# Designing a minibinder against a Vibrio DUF1311 protein

The target is a DUF1311 domain-containing protein from Vibrio.

Target sequence: MKTSLYLSLVLTSFSASSTPYLPSPEQMMFELTEEATCIAAANYLELERLEVHQRNFKTLVSEYFVPEETESNILDMTRQQYMHFIKRANKRYDKDILPSMLISAYTHRCEFMNGFEARKEFDSEPPTI

Starting binder: MIDFDEEFDEAMAKLDKLIDEILDKFPKNSEDLFLVFEAYFRIRSALMNLRMELRRERRRRRR

In silico complex, binder last:
Amino acid sequence: MKTSLYLSLVLTSFSASSTPYLPSPEQMMFELTEEATCIAAANYLELERLEVHQRNFKTLVSEYFVPEETESNILDMTRQQYMHFIKRANKRYDKDILPSMLISAYTHRCEFMNGFEARKEFDSEPPTI
Amino acid sequence: MIDFDEEFDEAMAKLDKLIDEILDKFPKNSEDLFLVFEAYFRIRSALMNLRMELRRERRRRRR
């Protein structure tokens, strides 16, 4: 049985990362709002990743015990905020530039800052061979 | 205490006006505009989230 090095590395990692309770209300709302913003953007831009953001959002709603009314309010408010952004961007970017800027903003916010992608659903791969 | 909704509406309107004034100082098509938009999203979202949390807490206490 080879328990020495592997077990001690695992134990030290677990002790450093363990938390006994849910994130703060502010952190939970931040995560919900960021994911909902990505839903609004992907929907407006007609991106295939919309389904990923919807699934991630539902997962957060379940994990954080979000009431249905609050869930709907977050989605509605973030959609309205995204339209406020679009309105202001449309006034300040030329029509031929705006789409690429919107895609860049989406990619920066939603593909590199999304905490669920960083949760390593794509990094951990069991050996299949 | 109960009228925080009016204060939040006023704060949102002031934020929107301030953001418009800041955005207007940049050249058209500037990529730096997205730094301002990012700050705008975060500040506005934080205020909206705070208002929702305060409404939830008040409903729980009044019942």

Every structure and outcome here comes from computational prediction, and none has been measured.

## Trial 1

Can you tell me whether making the binder replacements F41S, R44S and M48L improves or worsens binding?

Prediction: It worsens binding greatly. On the binder's second helix, F41 originally lies against target T37, Q81, Y82 and R109, R44 against target Q81 and H84, and M48 against target M77. The variant cannot be placed reliably, perhaps because two small serines leave too much surface uncovered. The starting design remains the running best.

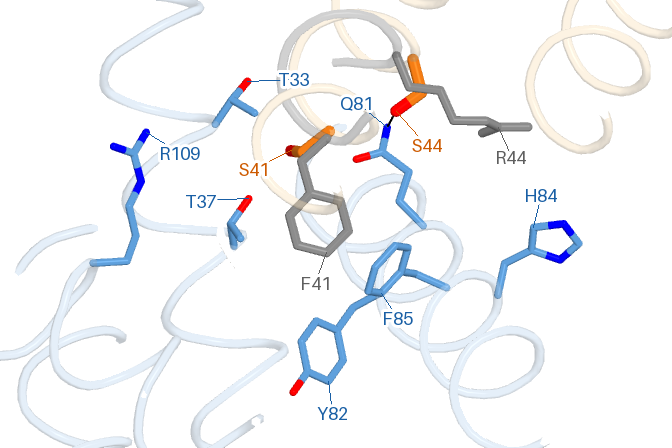
F41S and R44S near target Q81, Y82, H84 and F85, with old side chains gray, new ones orange and target residues blue. These views use one predicted model apiece and draw its polar contacts as dashes; only those that persist from model to model count as bonds in the text.

## Trial 2

Would you say that F37Y with R44N hurts or helps binding?

Prediction: It hurts badly. Binder Y37 still meets target F85 and R88 and adds a hydrogen bond to the target's A89 backbone, but the shorter N44 loses target H84. Lost reach or an awkward hydroxyl could be responsible, and neither replacement is kept.

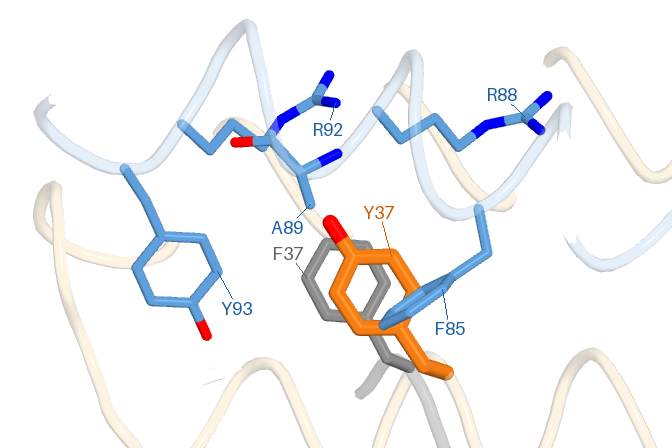
F37Y beside target F85, R88 and A89.

## Trial 3

Does the variant with L23E and E53M retain, exceed or fall short of the binding of the running best?

Prediction: It exceeds it. On the first helix, binder L23 rests against target R88 and R92, whereas E23 forms a salt bridge with R88 and a backbone hydrogen bond to R92. An acid plausibly suits these arginines better. On the second helix, M53 reaches target E26, where E53 has no lasting contact. Either replacement may contribute, and both are carried forward.

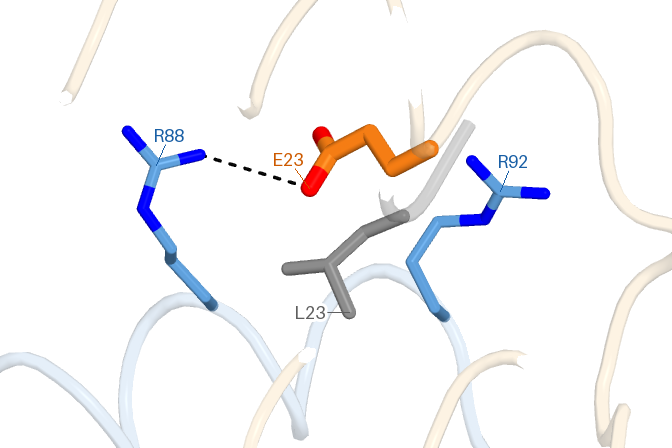
L23E beside target R88 and R92.

## Trial 4

Will the target be bound less tightly after L33M and R56P?

Prediction: No, about equally tightly. Binder L33 leans on target R92, while M33 only grazes target Y93. Farther along the second helix, P56 gives up faint contacts with target P67 and T70. Proline usually disrupts helices, but may be tolerated this near the chain's end. The running best is unchanged.

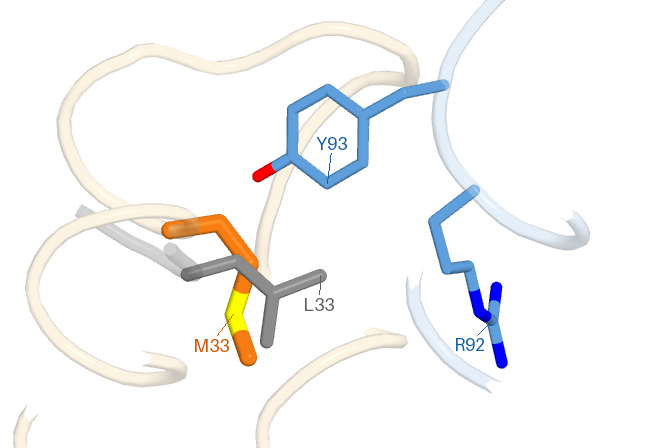
L33M near target R92 and Y93.

## Trial 5

Do K28D and F37S make this binder stickier to the target?

Prediction: Yes, stickier. In the binder's loop, position 28 trades a salt bridge with target D94 for one with target R92. On the second helix, S37 keeps only target F85 from the broad patch that F37 covers, but binder E31, F34 and E38 gain contacts with target M101, L98 and F85, respectively. The smaller side chain may let its neighbours settle closer, though its effect cannot be separated from the charge reversal. Both replacements join the running best.

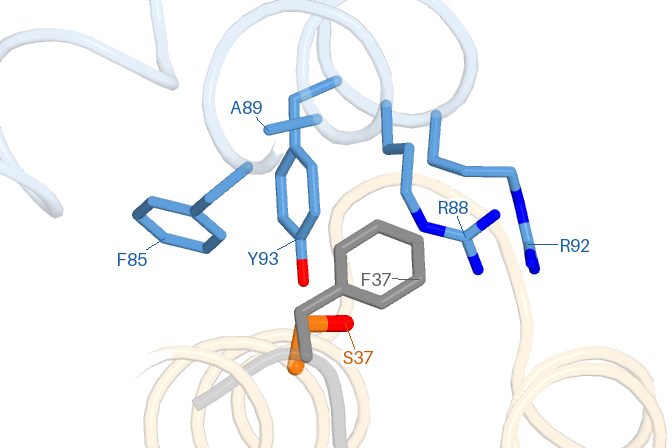
F37S with target F85, R88, A89, R92 and Y93.

## Trial 6

May I ask whether the variant with E38K and R42V binds less or more avidly than the running best?

Prediction: About equally avidly. These second-helix replacements remove the salt bridges from binder E38 to target R109 and from binder R42 to target E34. They also remove R42's positive charge from beside target R109, which may offset some of the loss. Neither is adopted.

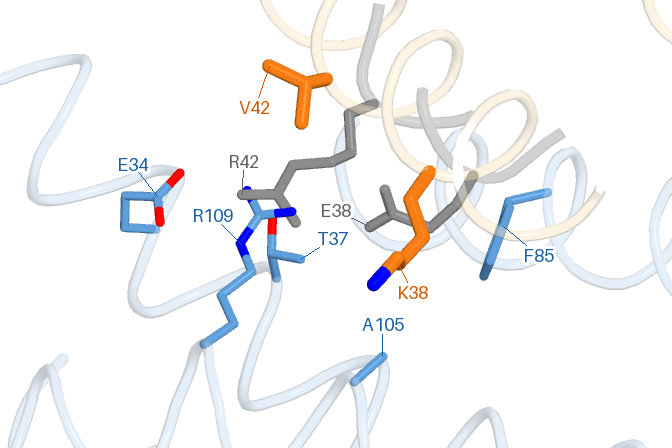
E38K and R42V near target E34, A105 and R109.

## Trial 7

Can you tell me whether N29G with F34K improves or worsens binding?

Prediction: It worsens binding severely. In the running best, loop residue N29 hydrogen-bonds to target R92 and D94, and binder F34 nestles among target F85, Y93, L98, M101, L102 and A105. The variant finds no dependable binding position and is dropped. It probably suffers from loosening the loop while offering a charge to a hydrophobic pocket.

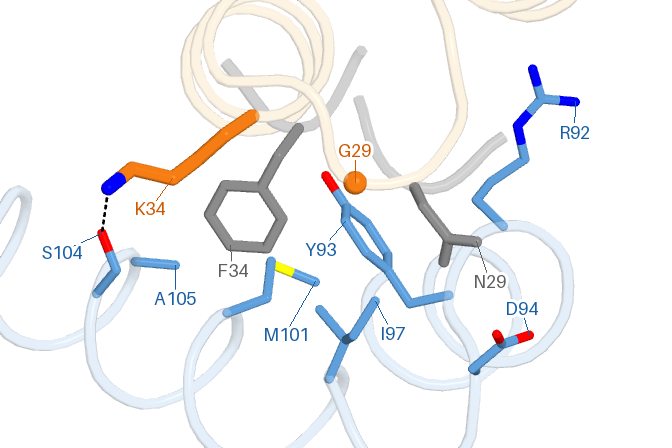
F34K and N29G with target R92, Y93, D94 and M101.

## Trial 8

Would you say that E23M with D28E hurts or helps?

Prediction: It hurts a great deal. Binder E23 and D28 pair with target R88 and R92, respectively, but the variant's placement is too uncertain to read. Methionine removes one charge and glutamate extends the other, which may spoil the match to the arginines. The running best stands.

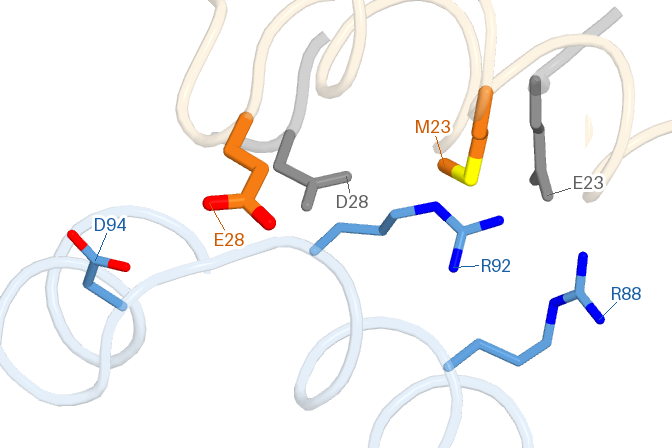
E23M and D28E near target R88, R92 and D94.

## Trial 9

Does the variant with F41W and S45Y retain, exceed or fall short of the binding of the running best?

Prediction: It falls far short. Binder W41 keeps target T37, Q81 and F85 but loses Y82. Position 45 leaves target Q81 for T33, M77 and T78, while contacts elsewhere on the second helix rearrange. Two enlarged side chains a turn apart may crowd this face, and both are discarded.

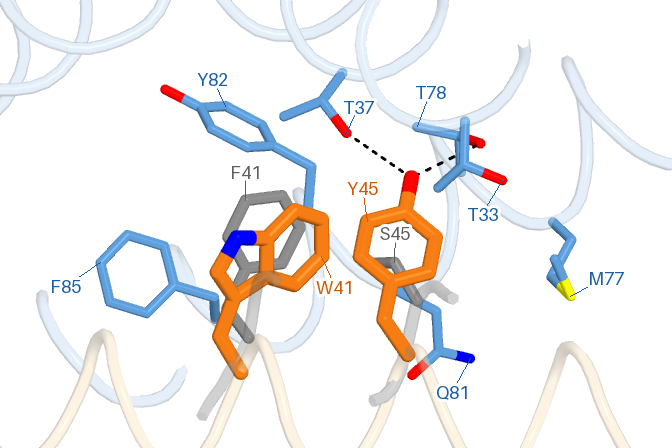
F41W and S45Y facing target T33, T78, Q81, Y82 and F85.

## Trial 10

Will the target be bound less tightly after S45T, M48A and R56M?

Prediction: No, more tightly. Binder T45 only brushes the target, while the small A48 keeps target M77 and adds Q81. M56 lies against target T70, replacing arginine's hydrogen bond there and its salt bridge to target E69. Binder D16 and R44 gain contacts with target H84, and binder Y40 with target R88. This suggests better overall seating, though no single replacement can be credited. All three are carried forward.

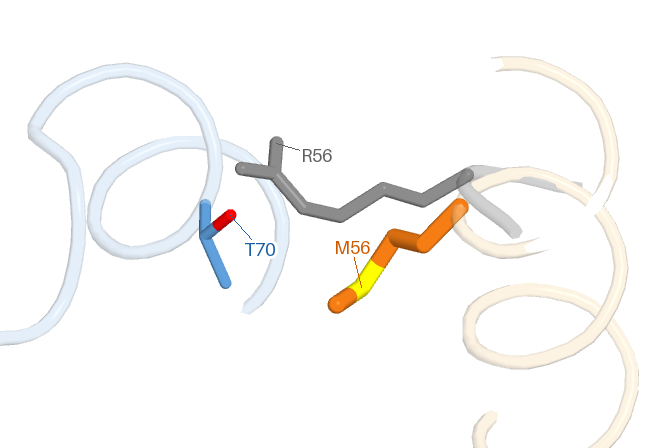
R56M beside target T70, with the old binder laid onto the new pose.

## Trial 11

Do F34K and F41L make this binder stickier?

Prediction: No, less sticky. Binder K34 touches target M101 and hydrogen-bonds to target S104, but loses the ring's packing against target F85, Y93, L102 and A105. Binder L41 loses target T37. A new hydrogen bond apparently cannot repay so much hydrophobic contact, so the running best stays.

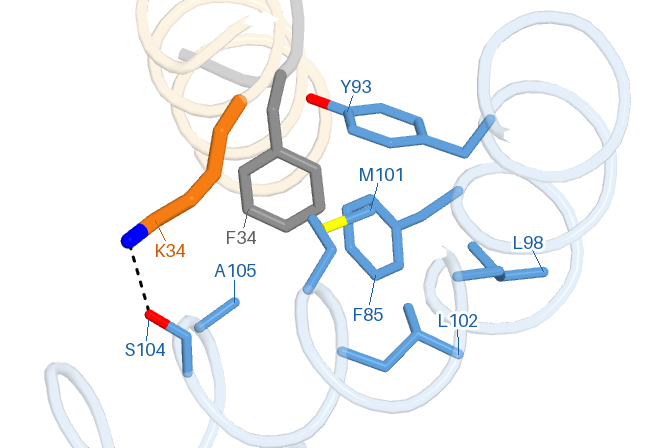
F34K among target F85, Y93, M101 and S104.

## Trial 12

May I ask whether the variant with D16P, N29I and A48L binds less or more avidly?

Prediction: Much less avidly. Binder P16 loses the hydrogen bond to target H84, I29 loses the loop's hold on target R92, Y93, D94 and I97, and L48 keeps target Q81 but not M77. The whole binder shifts. A proline within the first helix and a side chain unable to hydrogen-bond at 29 are both plausible causes. Nothing is kept.

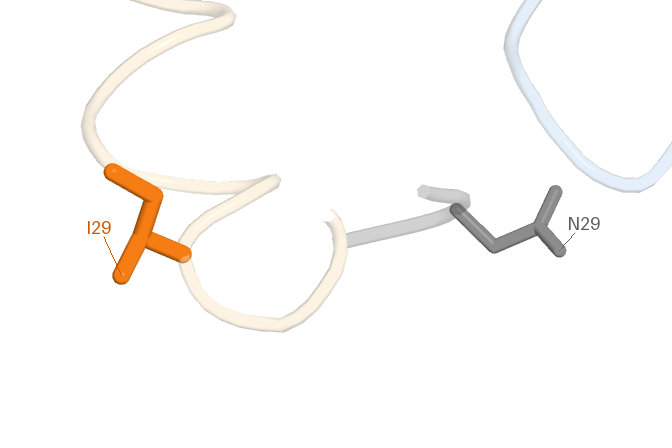
N29I, with the old binder laid onto the new pose and no target residue near enough to draw.

## Trial 13

Can you tell me whether E23W with R44Q improves or worsens binding?

Prediction: It worsens binding sharply. Binder W23 lies against target R88 and R92 but cannot form a salt bridge, and binder D24 loses its own bridge to R92. Q44 only skims target Q81 and H84, which R44 engages by hydrogen bonding and packing. Bulk seems a poor substitute for charge and reach, and the pair is dropped.

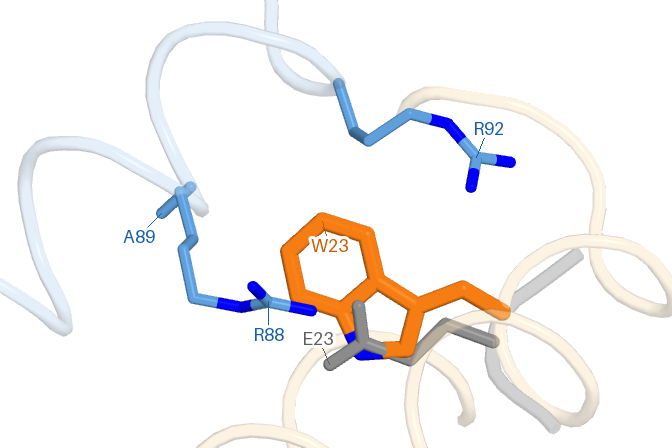
E23W beside target R88, A89 and R92.

## Trial 14

Would you say that L15V with F34K hurts or helps?

Prediction: It hurts. First-helix position 15 makes no lasting target contact as either residue. Binder K34 again exchanges most of its pocket contacts for a hydrogen bond to target S104. That makes lysine the likelier cause, although valine could affect the binder's own fold. The running best holds.

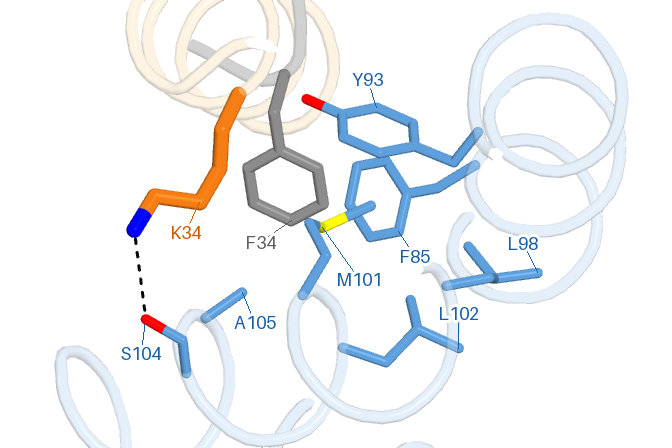
F34K with target Y93, M101, L102, S104 and A105.

## Trial 15

Does the variant with E23L and N29D retain, exceed or fall short of the binding of the running best?

Prediction: It falls far short. Restoring binder L23 removes the salt bridge to target R88, and D29 makes none of asparagine's contacts. The binder shifts, and its F26 and D28 let go of target R92. Disturbing helix and loop together may unseat this region. Neither replacement is retained.

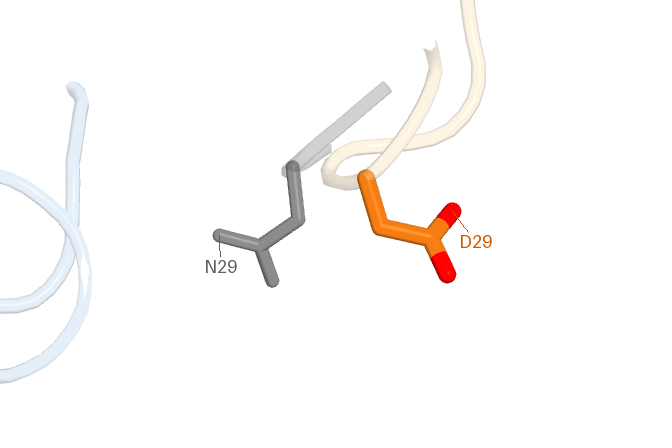
N29D, with the old binder laid onto the new pose and no target residue within drawing range.

## Trial 16

Will the target be bound less tightly after S30V, F41V and N49D?

Prediction: Yes, far less tightly. In the running best, the backbone of S30 bonds to target Y93, F41 covers target T37, Q81, Y82 and F85, and N49 meets target M29 and T33. No trustworthy arrangement emerges for the variant, which is set aside. Losing the ring is a reasonable suspect, but its effect is not isolated.

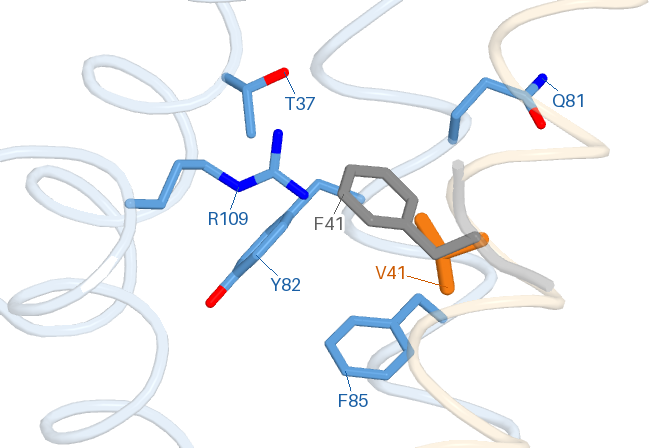
F41V near target T37, Q81, Y82 and F85, with the variant laid onto the earlier design's pose.

## Trial 17

Do I19L and F34M make this binder stickier?

Prediction: No, less sticky. On the first helix, L19 meets target R88 more fully than isoleucine does, and binder M34 keeps all of phenylalanine's partners. These contacts do not explain the decline, though a flexible chain may fill the pocket less well than a ring. The running best is unchanged.

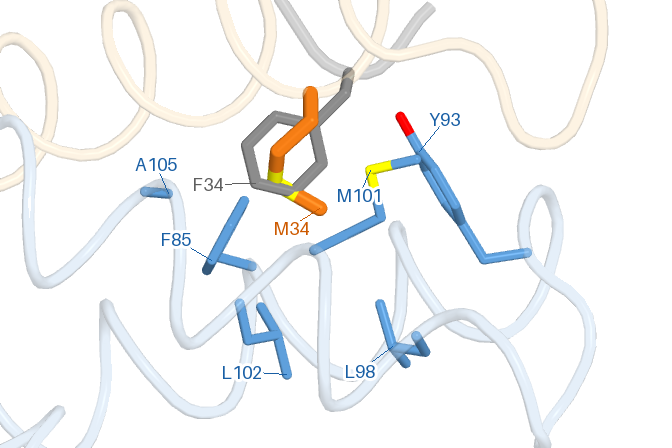
F34M among target F85, Y93, M101, L102 and A105.

## Trial 18

May I ask whether the variant with N29G, F41L and N49L binds less or more avidly?

Prediction: Far less avidly. Binder G29 loses the hydrogen bonds to target R92 and D94, and its loop neighbours also lose contacts with R92. L41 gives up target T37 and Q81, while L49 swaps a hydrogen bond to target T33 for contact with target M77. The losses probably add up, and none of the replacements is kept.

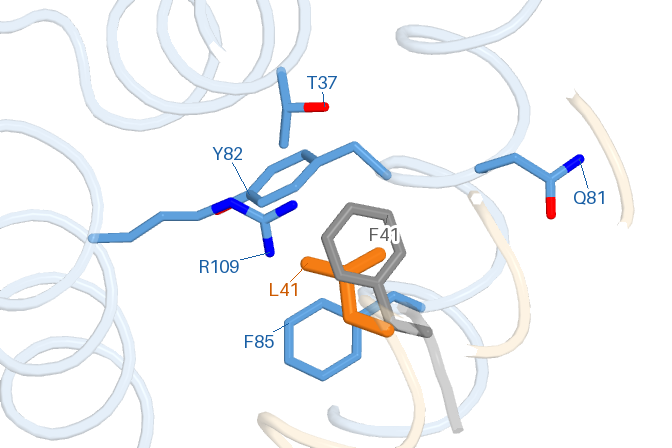
F41L facing target T37, Q81, Y82 and F85.

## Trial 19

Can you tell me whether D28E with N29D improves or worsens binding?

Prediction: Neither; it looks neutral. Binder E28 loses the salt bridge to target R92, but binder D20 and E23 form bridges there instead. D29 keeps its hydrogen bonds to the backbone of target R92 and D94. Both replacements appeared earlier in much poorer variants lacking E23, which suggests that this glutamate helps the loop tolerate change. The running best stays.

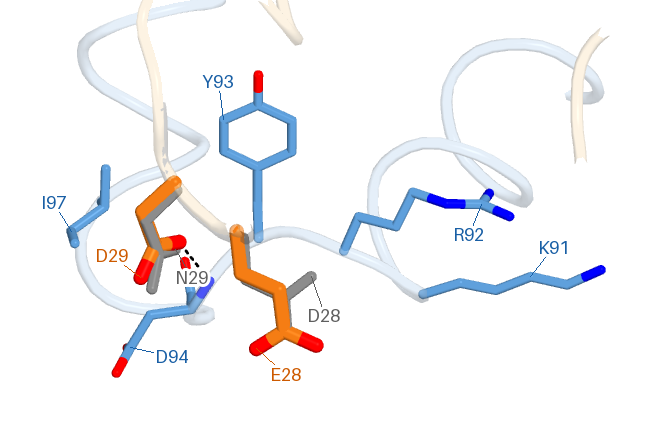
N29D and D28E near target K91, R92, Y93, D94 and I97.

## What this target wants from a binder

The best design overall comes from trial 10. It carries L23E, K28D, F37S, S45T, M48A, E53M and R56M, and is predicted to bind far better than the start.

Final binder: MIDFDEEFDEAMAKLDKLIDEIEDKFPDNSEDLFLVSEAYFRIRTALANLRMMLRMERRRRRR

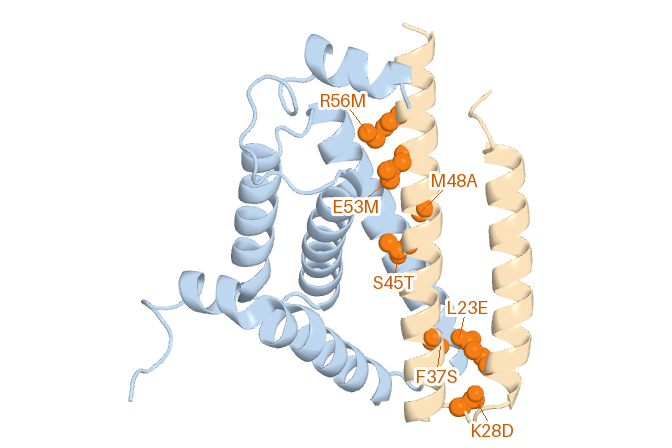
The final complex, with the target pale blue, the binder pale orange and side chains that differ from the start as orange spheres.

The predictions favor acidic binder residues around target R88 and R92, especially E23, supported by D20, D24 and D28. In the loop, they favor a small hydrogen-bonding side chain at 29, either asparagine or, with E23 present, aspartate.

Along the binder's second helix, they favor phenylalanine at 34 for the pocket around target Y93 and M101, phenylalanine at 41 against target Y82 and F85, and arginine at 44 reaching target Q81 and H84. Small residues at 37 and 48, threonine at 45 and methionines at 53 and 56 accompany gains, while the salt bridges from 38 and 42 appear dispensable.

Because replacements always come in groups, these preferences remain inferences. The predictions argue against hydrophobic residues at binder position 23, glycine or isoleucine at 29, lysine or methionine at 34, shorter side chains at 41 or 44, and added bulk at 41 and 45 together.